The starting design was an antibody Fv that sat on loops, strands and a helical patch of ADP-ribosyl-(dinitrogen reductase) hydrolase from a Halothiobacillaceae bacterium. All structures and binding outcomes here were computed, not measured.

Target: MELLISQRIKEKLLAKTPPVHEDEIAQCFANRSGKFLIDLRAEHQTDPATRWFIAETNAGRQLKVIFVPTEDGIRIKSAYDPEPAAVRLYYDKAFN

Starting design: VH: QVQLQESGPGLVKPSETLSLTCAVSGYSVTSLGFVGWIRQPPGKGLEWIGSIDRFGRTNYNPSLKSRVTISVDTSKNQFSLKLSSVTAADTAVYYCAGGRPFGFSFKNWGQGTLVTVSS VL: QSVLTQPPSVSAAPGQKVTISCSGSSSNIGNNYVSWYQQLPGTAPKRLIYDSSKRESGIPDRFSGSKSGTSATLGITGLQTGDEADYYCGTSNVNEQIVFGGGTKLEIK

Computed backbone of the complex, before any changes:
């Protein structure tokens, strides 16, 4: 799996508390159990539309991962520890 | 470089299970983003049957989902299709195909194999 | 009954230009890249266009793809008799399922 992460996004991820590392994002893709959700509010800003999901790293850290899929790889837009409301939304929408 | 080749019986009796294998060469099956099966009834269009990703996660056409199983055998560098309870409506050319994850398409296709469902 | 709608056939003379439309919805084309496949008689489909507008290696630039809103278009200029084939659009939907158009038969007069 090819993760495409710009320098700006790498800096953003490392500035999180605790930092988000690239291997944690790869683990989330591997451990995903729900569907990807489309952020319709961001539809006009990306083609194809931005997707997001919530999954756990191998260490059990829960992350919300935001990305744009392309033939050349998965362009990471962000990843962070989700708020409880986002977790509830994900479980409501992504397992049906 | 990447080559896909379907194999399996060309004739299957109604109510039985259609079973096909796709051999992957020139690349590891686990290095493809996902692999899948597409069928085409004679004179008709393409119908996606289902796919399996490199993590073993399957996704199936809802109209076929209850009858379809796709699996990977990494030791043989192969993946397979089982379609249960077949009828004449399942007569088609069956293609295996591979693509990158989330690429929305299949880059590599097998040559196709005709499977006829008949008594 | 295809999720993506294509005209059943189009025709044109050698040397001319043709476009083939593919109409979908926000749940598929509107949010995803589109690919185009050529199927010559008796052969497997061959991908021509991926990521809506990128040509596969070895595909001449007289083949082009574009996407606007929930529709996609395959353009073929300088038509040759060897272009006579069935053409399919394809994409995924919001559930990561692959969907195809019904196919368009291109006839060269």
């Amino acid at each position: 799996m090819e993760l495409l992460i710009s320098q700006r996004i790498k800096e953003k991820l490392l500035a999180k508390t605790p930092p988000v590392h690239e291997d944690e994002i790869a683990q989330c893709f591997a451990n995903r159990s729900g569907k990807f959700l489309i952020d319709l509010r961001a539809e006009h800003q990306t083609d194809p539309a931005t997707r997001w999901f919530i999954a756990e790293t191998n260490a059990g850290r829960q992350l919300k991962v935001i990305f744009v899929p392309t033939e050349d790889g998965i362009r990471i837009k962000s990843a962070y520890d989700p708020e409880p409301a986002a977790v509830r939304l994900y479980y409501d929408k992504a397992f049906n | 470089q990447v080559q896909l080749q379907e194999s399996g019986p060309g004739l299957v009796k109604p109510s039985e299970t259609l079973s096909l294998t796709c051999a992957v060469s020139g690349y590891s099956v686990t290095s493809l983003g996902f692999v899948g099966w597409i069928r085409q009834p004679p004179g008709k269009g393409l119908e996606w049957i289902g796919s399996i990703d490199r993590f073993g996660r399957t996704n199936y056409n809802p109209s076929l989902k209850s009858r379809v199983t796709i699996s990977v055998d990494t030791s043989k560098n192969q993946f397979s299709l089982k379609l249960s309870s077949v009828t004449a409506a399942d007569t088609a050319v069956y293609y295996c195909a591979g693509g990158r994850p989330f690429g929305f398409s299949f880059k590599n296709w097998g040559q196709g194999t005709l499977v006829t469902v008949s008594s | 009954q295809s999720v993506l709608t294509q005209p059943p056939s189009v025709s044109a003379a050698p040397g001319q230009k043709v476009t083939i439309s593919c109409s979908g919805s926000s749940s598929n084309i509107g949010n995803n890249y589109v690919s185009w496949y050529q199927q010559l008689p008796g052969t497997a489909p061959k991908r021509l266009i991926y990521d809506s507008s990128k040509r596969e290696s070895g595909i001449p630039d007289r083949f082009s793809g574009s996407k606007s809103g929930t529709s996609a278009t395959l353009g073929i200029t300088g038509l040759q008799t060897g272009d006579e084939a069935d053409y399919y659009c394809g994409t995924s939907n919001v559930n990561e399922q692959i969907v195809f158009g019904g196919g368009t038969k291109l006839e060269i007069k």

With each chain numbered sequentially, heavy-chain Phe102 rested on target Phe29, Phe36, Pro69 and Ile74, and heavy-chain Phe55 on target Met1 and Ala30. CDR-L1 lay along target Pro48, Ala49 and Arg51, while the light chain formed salt bridges with target Arg32, Asp47, Glu71 and Asp72.

## Mutant 1

Light-chain Asp51Leu with Asn95Ser gave far lower predicted affinity than the starting design. Asp51, in CDR-L2, had sat near the like-charged target Glu71, and Asn95, in CDR-L3, had grazed target Lys35. Removing an apparent repulsion might have helped, but the mutant could not be placed reliably, leaving the loss unexplained.

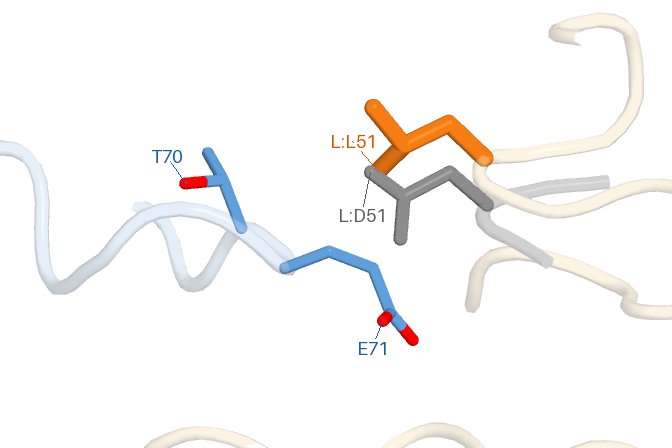
Light-chain Asp51Leu near target Thr70 and Glu71, with the old side chain gray, the new one orange and target residues blue. Only one of the repeated predictions is pictured each time, with dashes for its possible hydrogen bonds; the description keeps to bonds found in a majority of the models.

## Mutant 2

Heavy-chain Arg57Leu, in CDR-H2, was predicted to be damaging. Arginine had lain against target Arg32 despite their shared charge and hydrogen-bonded to the backbone of target Ala30 and Arg32. A leucine side chain cannot make such bonds, which may have mattered, though no dependable model of the complex emerged.

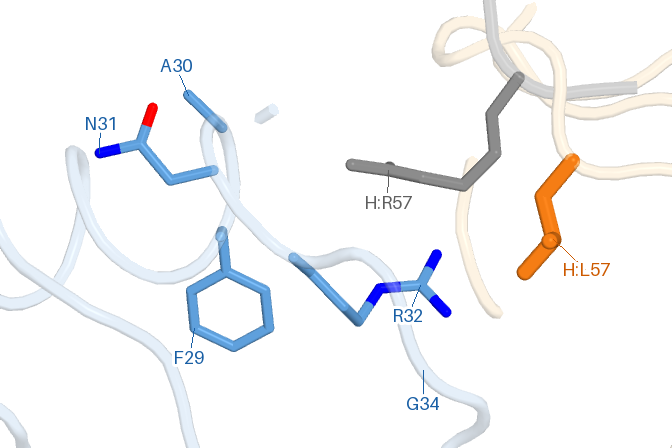
Heavy-chain Arg57Leu beside target Phe29, Ala30 and Arg32.

## Mutant 3

Combining heavy-chain Arg54Ile with light-chain Glu96Tyr lowered predicted affinity sharply. Arg54, in CDR-H2, had only brushed target Met1, whereas Glu96, in CDR-L3, had formed a salt bridge with target Arg32 and leaned on target Phe36. Losing that charge pair was a plausible cause, but the mutations came together and the new binding geometry was uncertain.

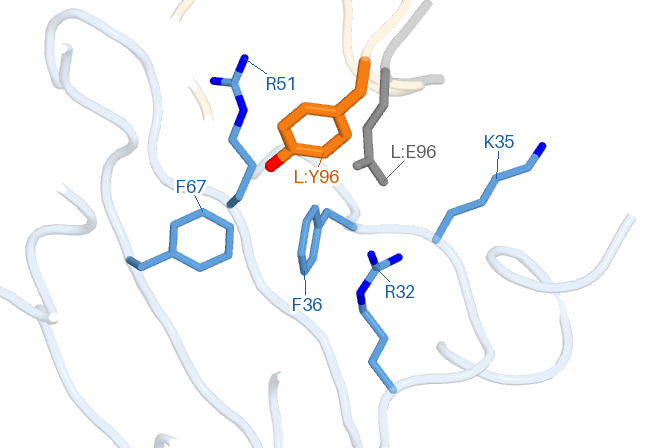
Light-chain Glu96Tyr with target Arg32, Lys35 and Phe36.

## Mutant 4

Heavy-chain Pro101Tyr, in CDR-H3, was predicted to be advantageous and became the current lead. Proline had scarcely reached target Thr70, while tyrosine settled against target Met1 and Glu2. The larger ring probably helped by covering surface at the target's N-terminus.

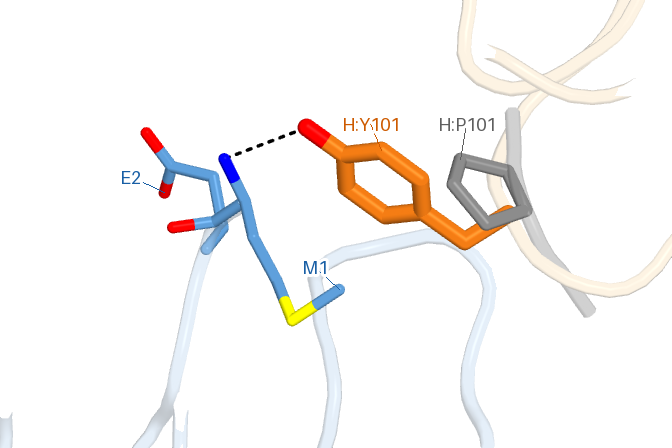
Heavy-chain Pro101Tyr next to target Met1 and Glu2.

## Mutant 5

With light-chain Tyr33Leu, in CDR-L1, predicted affinity was higher, and the mutation was kept. Both side chains touched target Asp47, Pro48 and Thr70. Elsewhere, heavy-chain Phe102 drew away from target Phe67, and light-chain Val94 from target Ile38. The smaller leucine may have fitted more comfortably, but the contacts did not explain the gain.

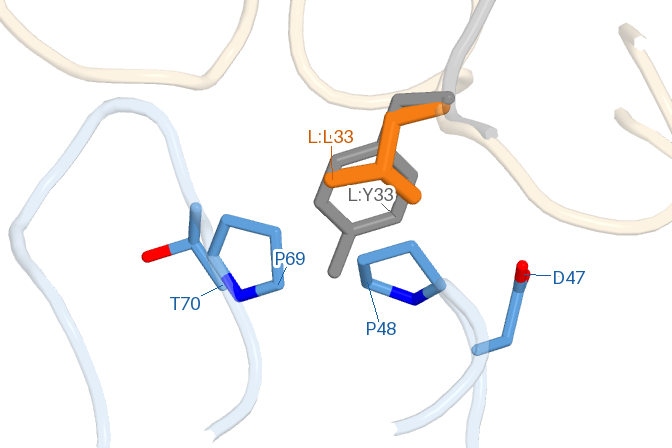
Light-chain Tyr33Leu among target Asp47, Pro48, Pro69 and Thr70.

## Mutant 6

Light-chain Tyr50Arg plus Val94Tyr was predicted to be tolerated, with little change, so the current lead stayed. At framework position 50, arginine preserved tyrosine's contact with target Glu71 and added a salt bridge to target Asp72. In CDR-L3, Tyr94 pressed on target Ile38, which valine had only skimmed. However, light-chain Asp51 lost its packing and hydrogen bond with target Glu71, and light-chain Lys67 its packing with target Asp47, perhaps cancelling the gains.

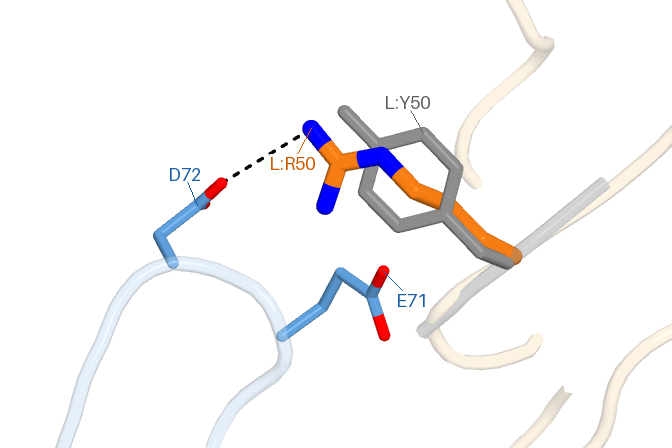
Light-chain Tyr50Arg beside target Glu71 and Asp72.

## Mutant 7

Heavy-chain Arg57Asn together with light-chain Asn32Tyr was predicted to be severely damaging. The short Asn57 hardly reached target Arg32, against which arginine had rested. In CDR-L1, Tyr32 traded a hydrogen bond to target Arg51 for packing against that residue and target Ile38, and the backbone of light-chain Asn31 also lost its bond to Arg51. Either mutation could have been responsible.

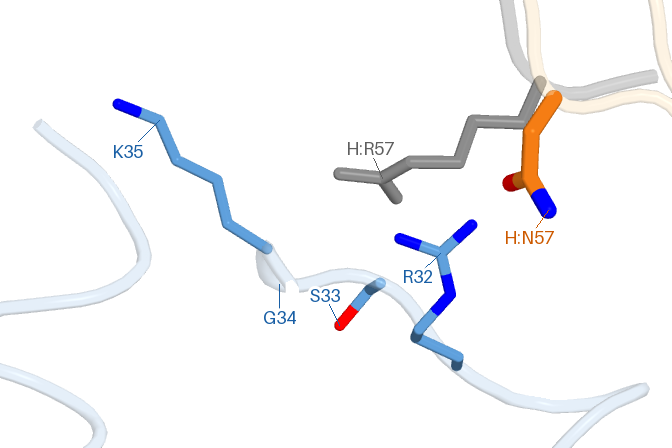
Heavy-chain Arg57Asn along target Arg32 through Lys35.

## Mutant 8

Predicted affinity was lower with heavy-chain Ser105Phe, in CDR-H3. Serine had made only glancing contact with target Glu71, whereas phenylalanine lay against both it and target Thr70. The extra packing did not account for the drop, although a nonpolar ring may have been a poor neighbour for the charged glutamate.

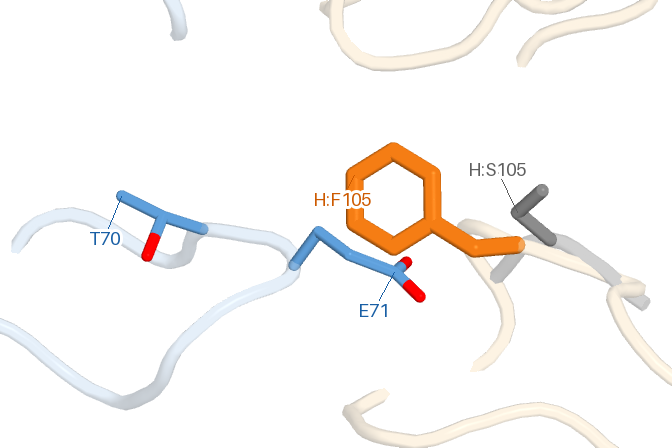
Heavy-chain Ser105Phe near target Thr70 and Glu71.

## Mutant 9

Heavy-chain Arg57Tyr gave lower predicted affinity than the current lead. Tyrosine kept the contact with target Arg32, removed the like-charge pairing and extended over target Ser33 and Gly34. Heavy-chain Asp53 even gained a salt bridge to Arg32, though light-chain Lys67 lost packing with target Asp47. These mostly favorable-looking changes left the preference for arginine unexplained.

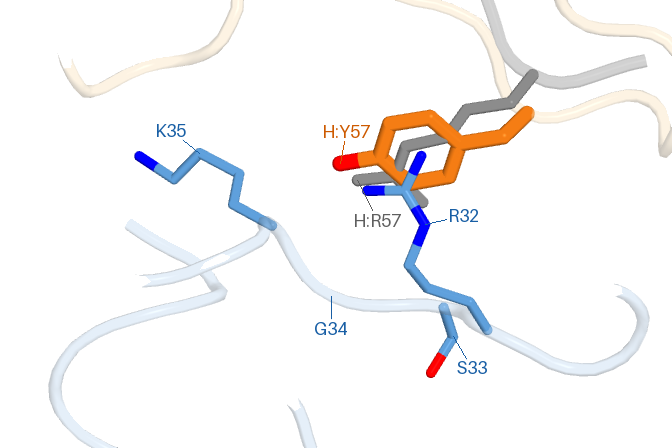
Heavy-chain Arg57Tyr with target Arg32, Ser33 and Gly34.

## Mutant 10

Heavy-chain Asn59Tyr paired with light-chain Asn31Arg was predicted to be advantageous, and both joined the current lead. In CDR-H2, Asn59 had lacked a consistent partner, but tyrosine hydrogen-bonded to target Arg32. In CDR-L1, Arg31 retained the backbone's hydrogen bonds to target Ala49 and Arg51, adding packing with target Ile38 and a salt bridge to target Glu43. Heavy-chain Tyr101 also bonded to target Arg32, and heavy-chain Phe102 engaged target Phe67 and Pro69. Longer side chains reaching complementary partners probably helped, but neither mutation was tested alone.

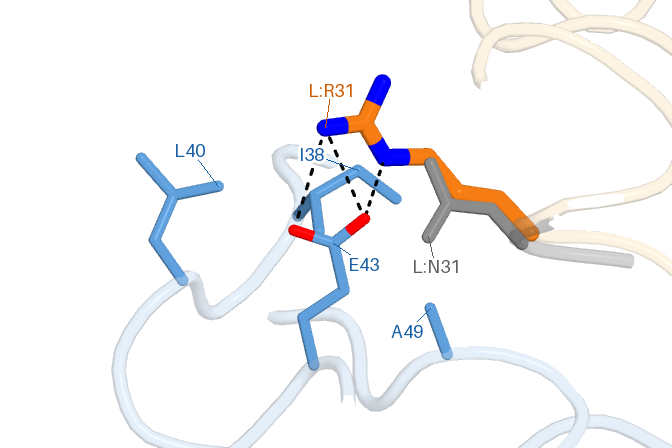
Light-chain Asn31Arg among target Ile38, Leu40, Glu43 and Ala49.

## Mutant 11

Heavy-chain Phe55Asn, in CDR-H2, made predicted affinity much lower. Phenylalanine had covered target Met1, Phe29 and Ala30, while asparagine held on to Ala30 alone. A small polar amide was probably a poor substitute for a ring on this hydrophobic patch.

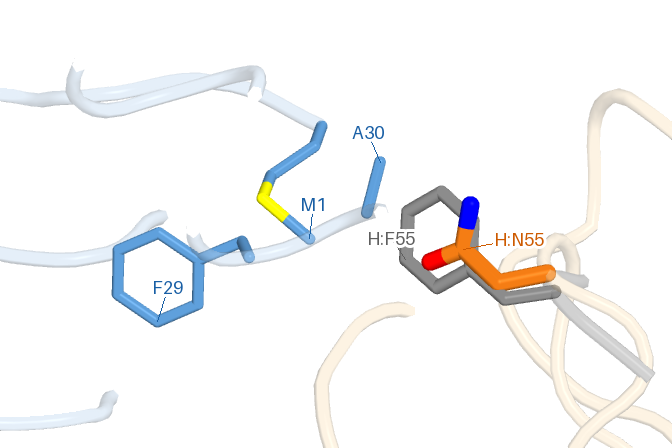
Heavy-chain Phe55Asn facing target Met1, Phe29 and Ala30.

## Mutant 12

In CDR-H3, heavy-chain Phe102His was predicted to be damaging. Phenylalanine had nestled among target Phe29, Phe36, Phe67, Pro69 and Ile74, but histidine made no persistent contact. Although aromatic, it was likely too polar for these surroundings.

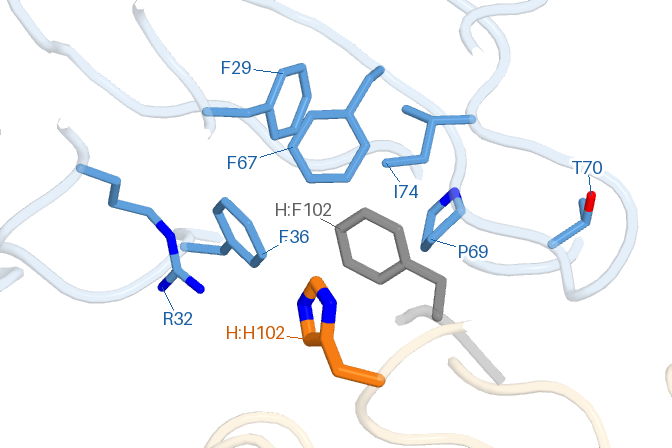
Heavy-chain Phe102His with target Phe29, Phe36, Phe67, Pro69 and Ile74.

## Mutant 13

Light-chain Ser92Gln, in CDR-L3, lowered predicted affinity. Neither side chain engaged the target consistently, and a new contact between heavy-chain Phe104 and target Pro48 offered no explanation. The larger glutamine may have disturbed the antibody's own loop packing.

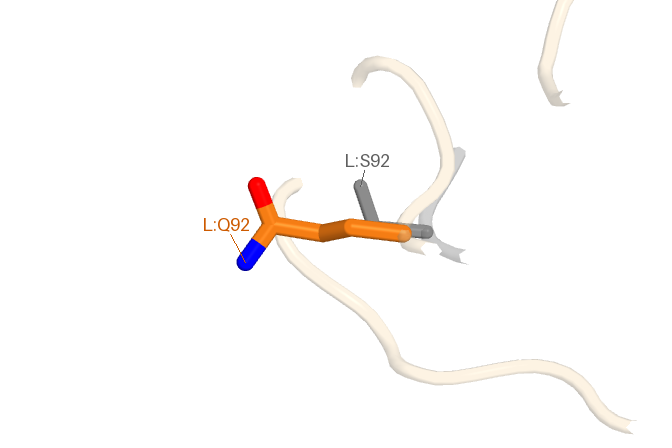
Light-chain Ser92Gln, with no target residue near enough to show.

## Mutant 14

Heavy-chain Phe102Met gave higher predicted affinity and was carried forward. Methionine kept the contacts with target Phe36, Phe67, Pro69 and Ile74 but gave up target Phe29, and heavy-chain Tyr101 lost its hydrogen bond to target Arg32. The gain therefore may have reflected fit: methionine is nonpolar, unlike histidine, and more flexible than phenylalanine.

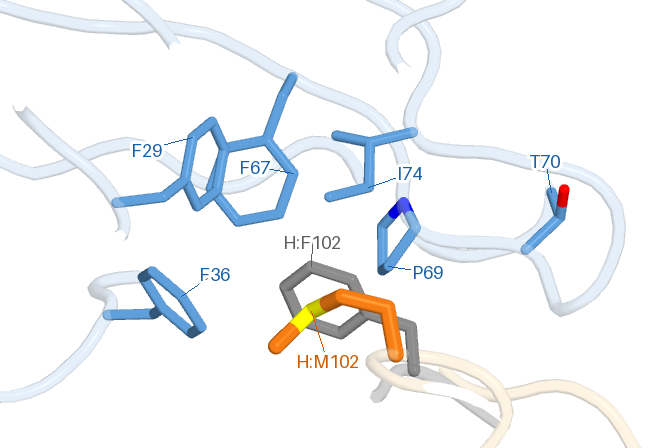
Heavy-chain Phe102Met among target Phe29, Phe36, Phe67, Pro69 and Ile74.

## Mutant 15

Light-chain Leu33Phe with Glu96Tyr was predicted to be strongly damaging. Phe33 touched target Asp47, Pro48 and Thr70, just as leucine had. Tyr96 hydrogen-bonded to the backbone of target Phe36 and added packing with target Ile38, but the salt bridge to target Arg32 disappeared, as did hydrogen bonds to that residue from heavy-chain Arg57 and Tyr59. This weakened network was a likely cause, although restoring a ring at position 33 could also have hurt.

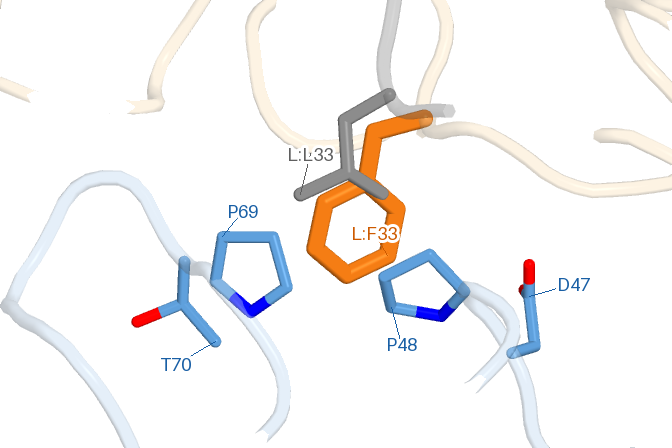
Light-chain Leu33Phe beside target Asp47, Pro48, Pro69 and Thr70.

## What the predictions favored

The best design carried heavy-chain Asn59Tyr, Pro101Tyr and Phe102Met with light-chain Asn31Arg and Tyr33Leu. Its interface was confidently modelled, and its predicted affinity was far higher than at the start.

Final design: VH: QVQLQESGPGLVKPSETLSLTCAVSGYSVTSLGFVGWIRQPPGKGLEWIGSIDRFGRTYYNPSLKSRVTISVDTSKNQFSLKLSSVTAADTAVYYCAGGRYMGFSFKNWGQGTLVTVSS VL: QSVLTQPPSVSAAPGQKVTISCSGSSSNIGRNLVSWYQQLPGTAPKRLIYDSSKRESGIPDRFSGSKSGTSATLGITGLQTGDEADYYCGTSNVNEQIVFGGGTKLEIK

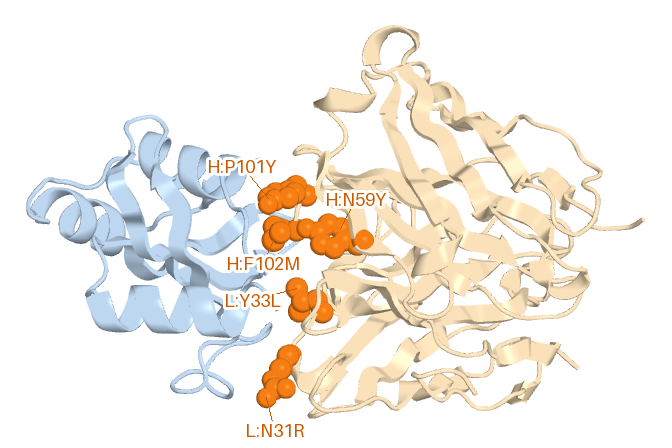
The final complex, with the target pale blue, the binder pale orange and side chains that differ from the start as orange spheres.

On the target's hydrophobic surface, the predictions favored phenylalanine at heavy-chain 55, tyrosine at 101 and a flexible nonpolar methionine at 102. Leucine was preferred to tyrosine at light-chain 33, near target Pro48.

Around target Arg32, they favored heavy-chain Arg57 and, on evidence from paired mutations only, heavy-chain Tyr59 and light-chain Glu96. The same caveat applied to light-chain Arg31, reaching target Glu43, and light-chain Asn32, bonding to target Arg51. The basic light-chain Arg47, Lys54 and Lys67 paired with target Glu71, Asp72 and Asp47 respectively, but were never varied.

The predictions argued against polar replacements at heavy-chain 55 and 102, added bulk at heavy-chain 105 or light-chain 92, and removing a charge merely because a like charge sat nearby.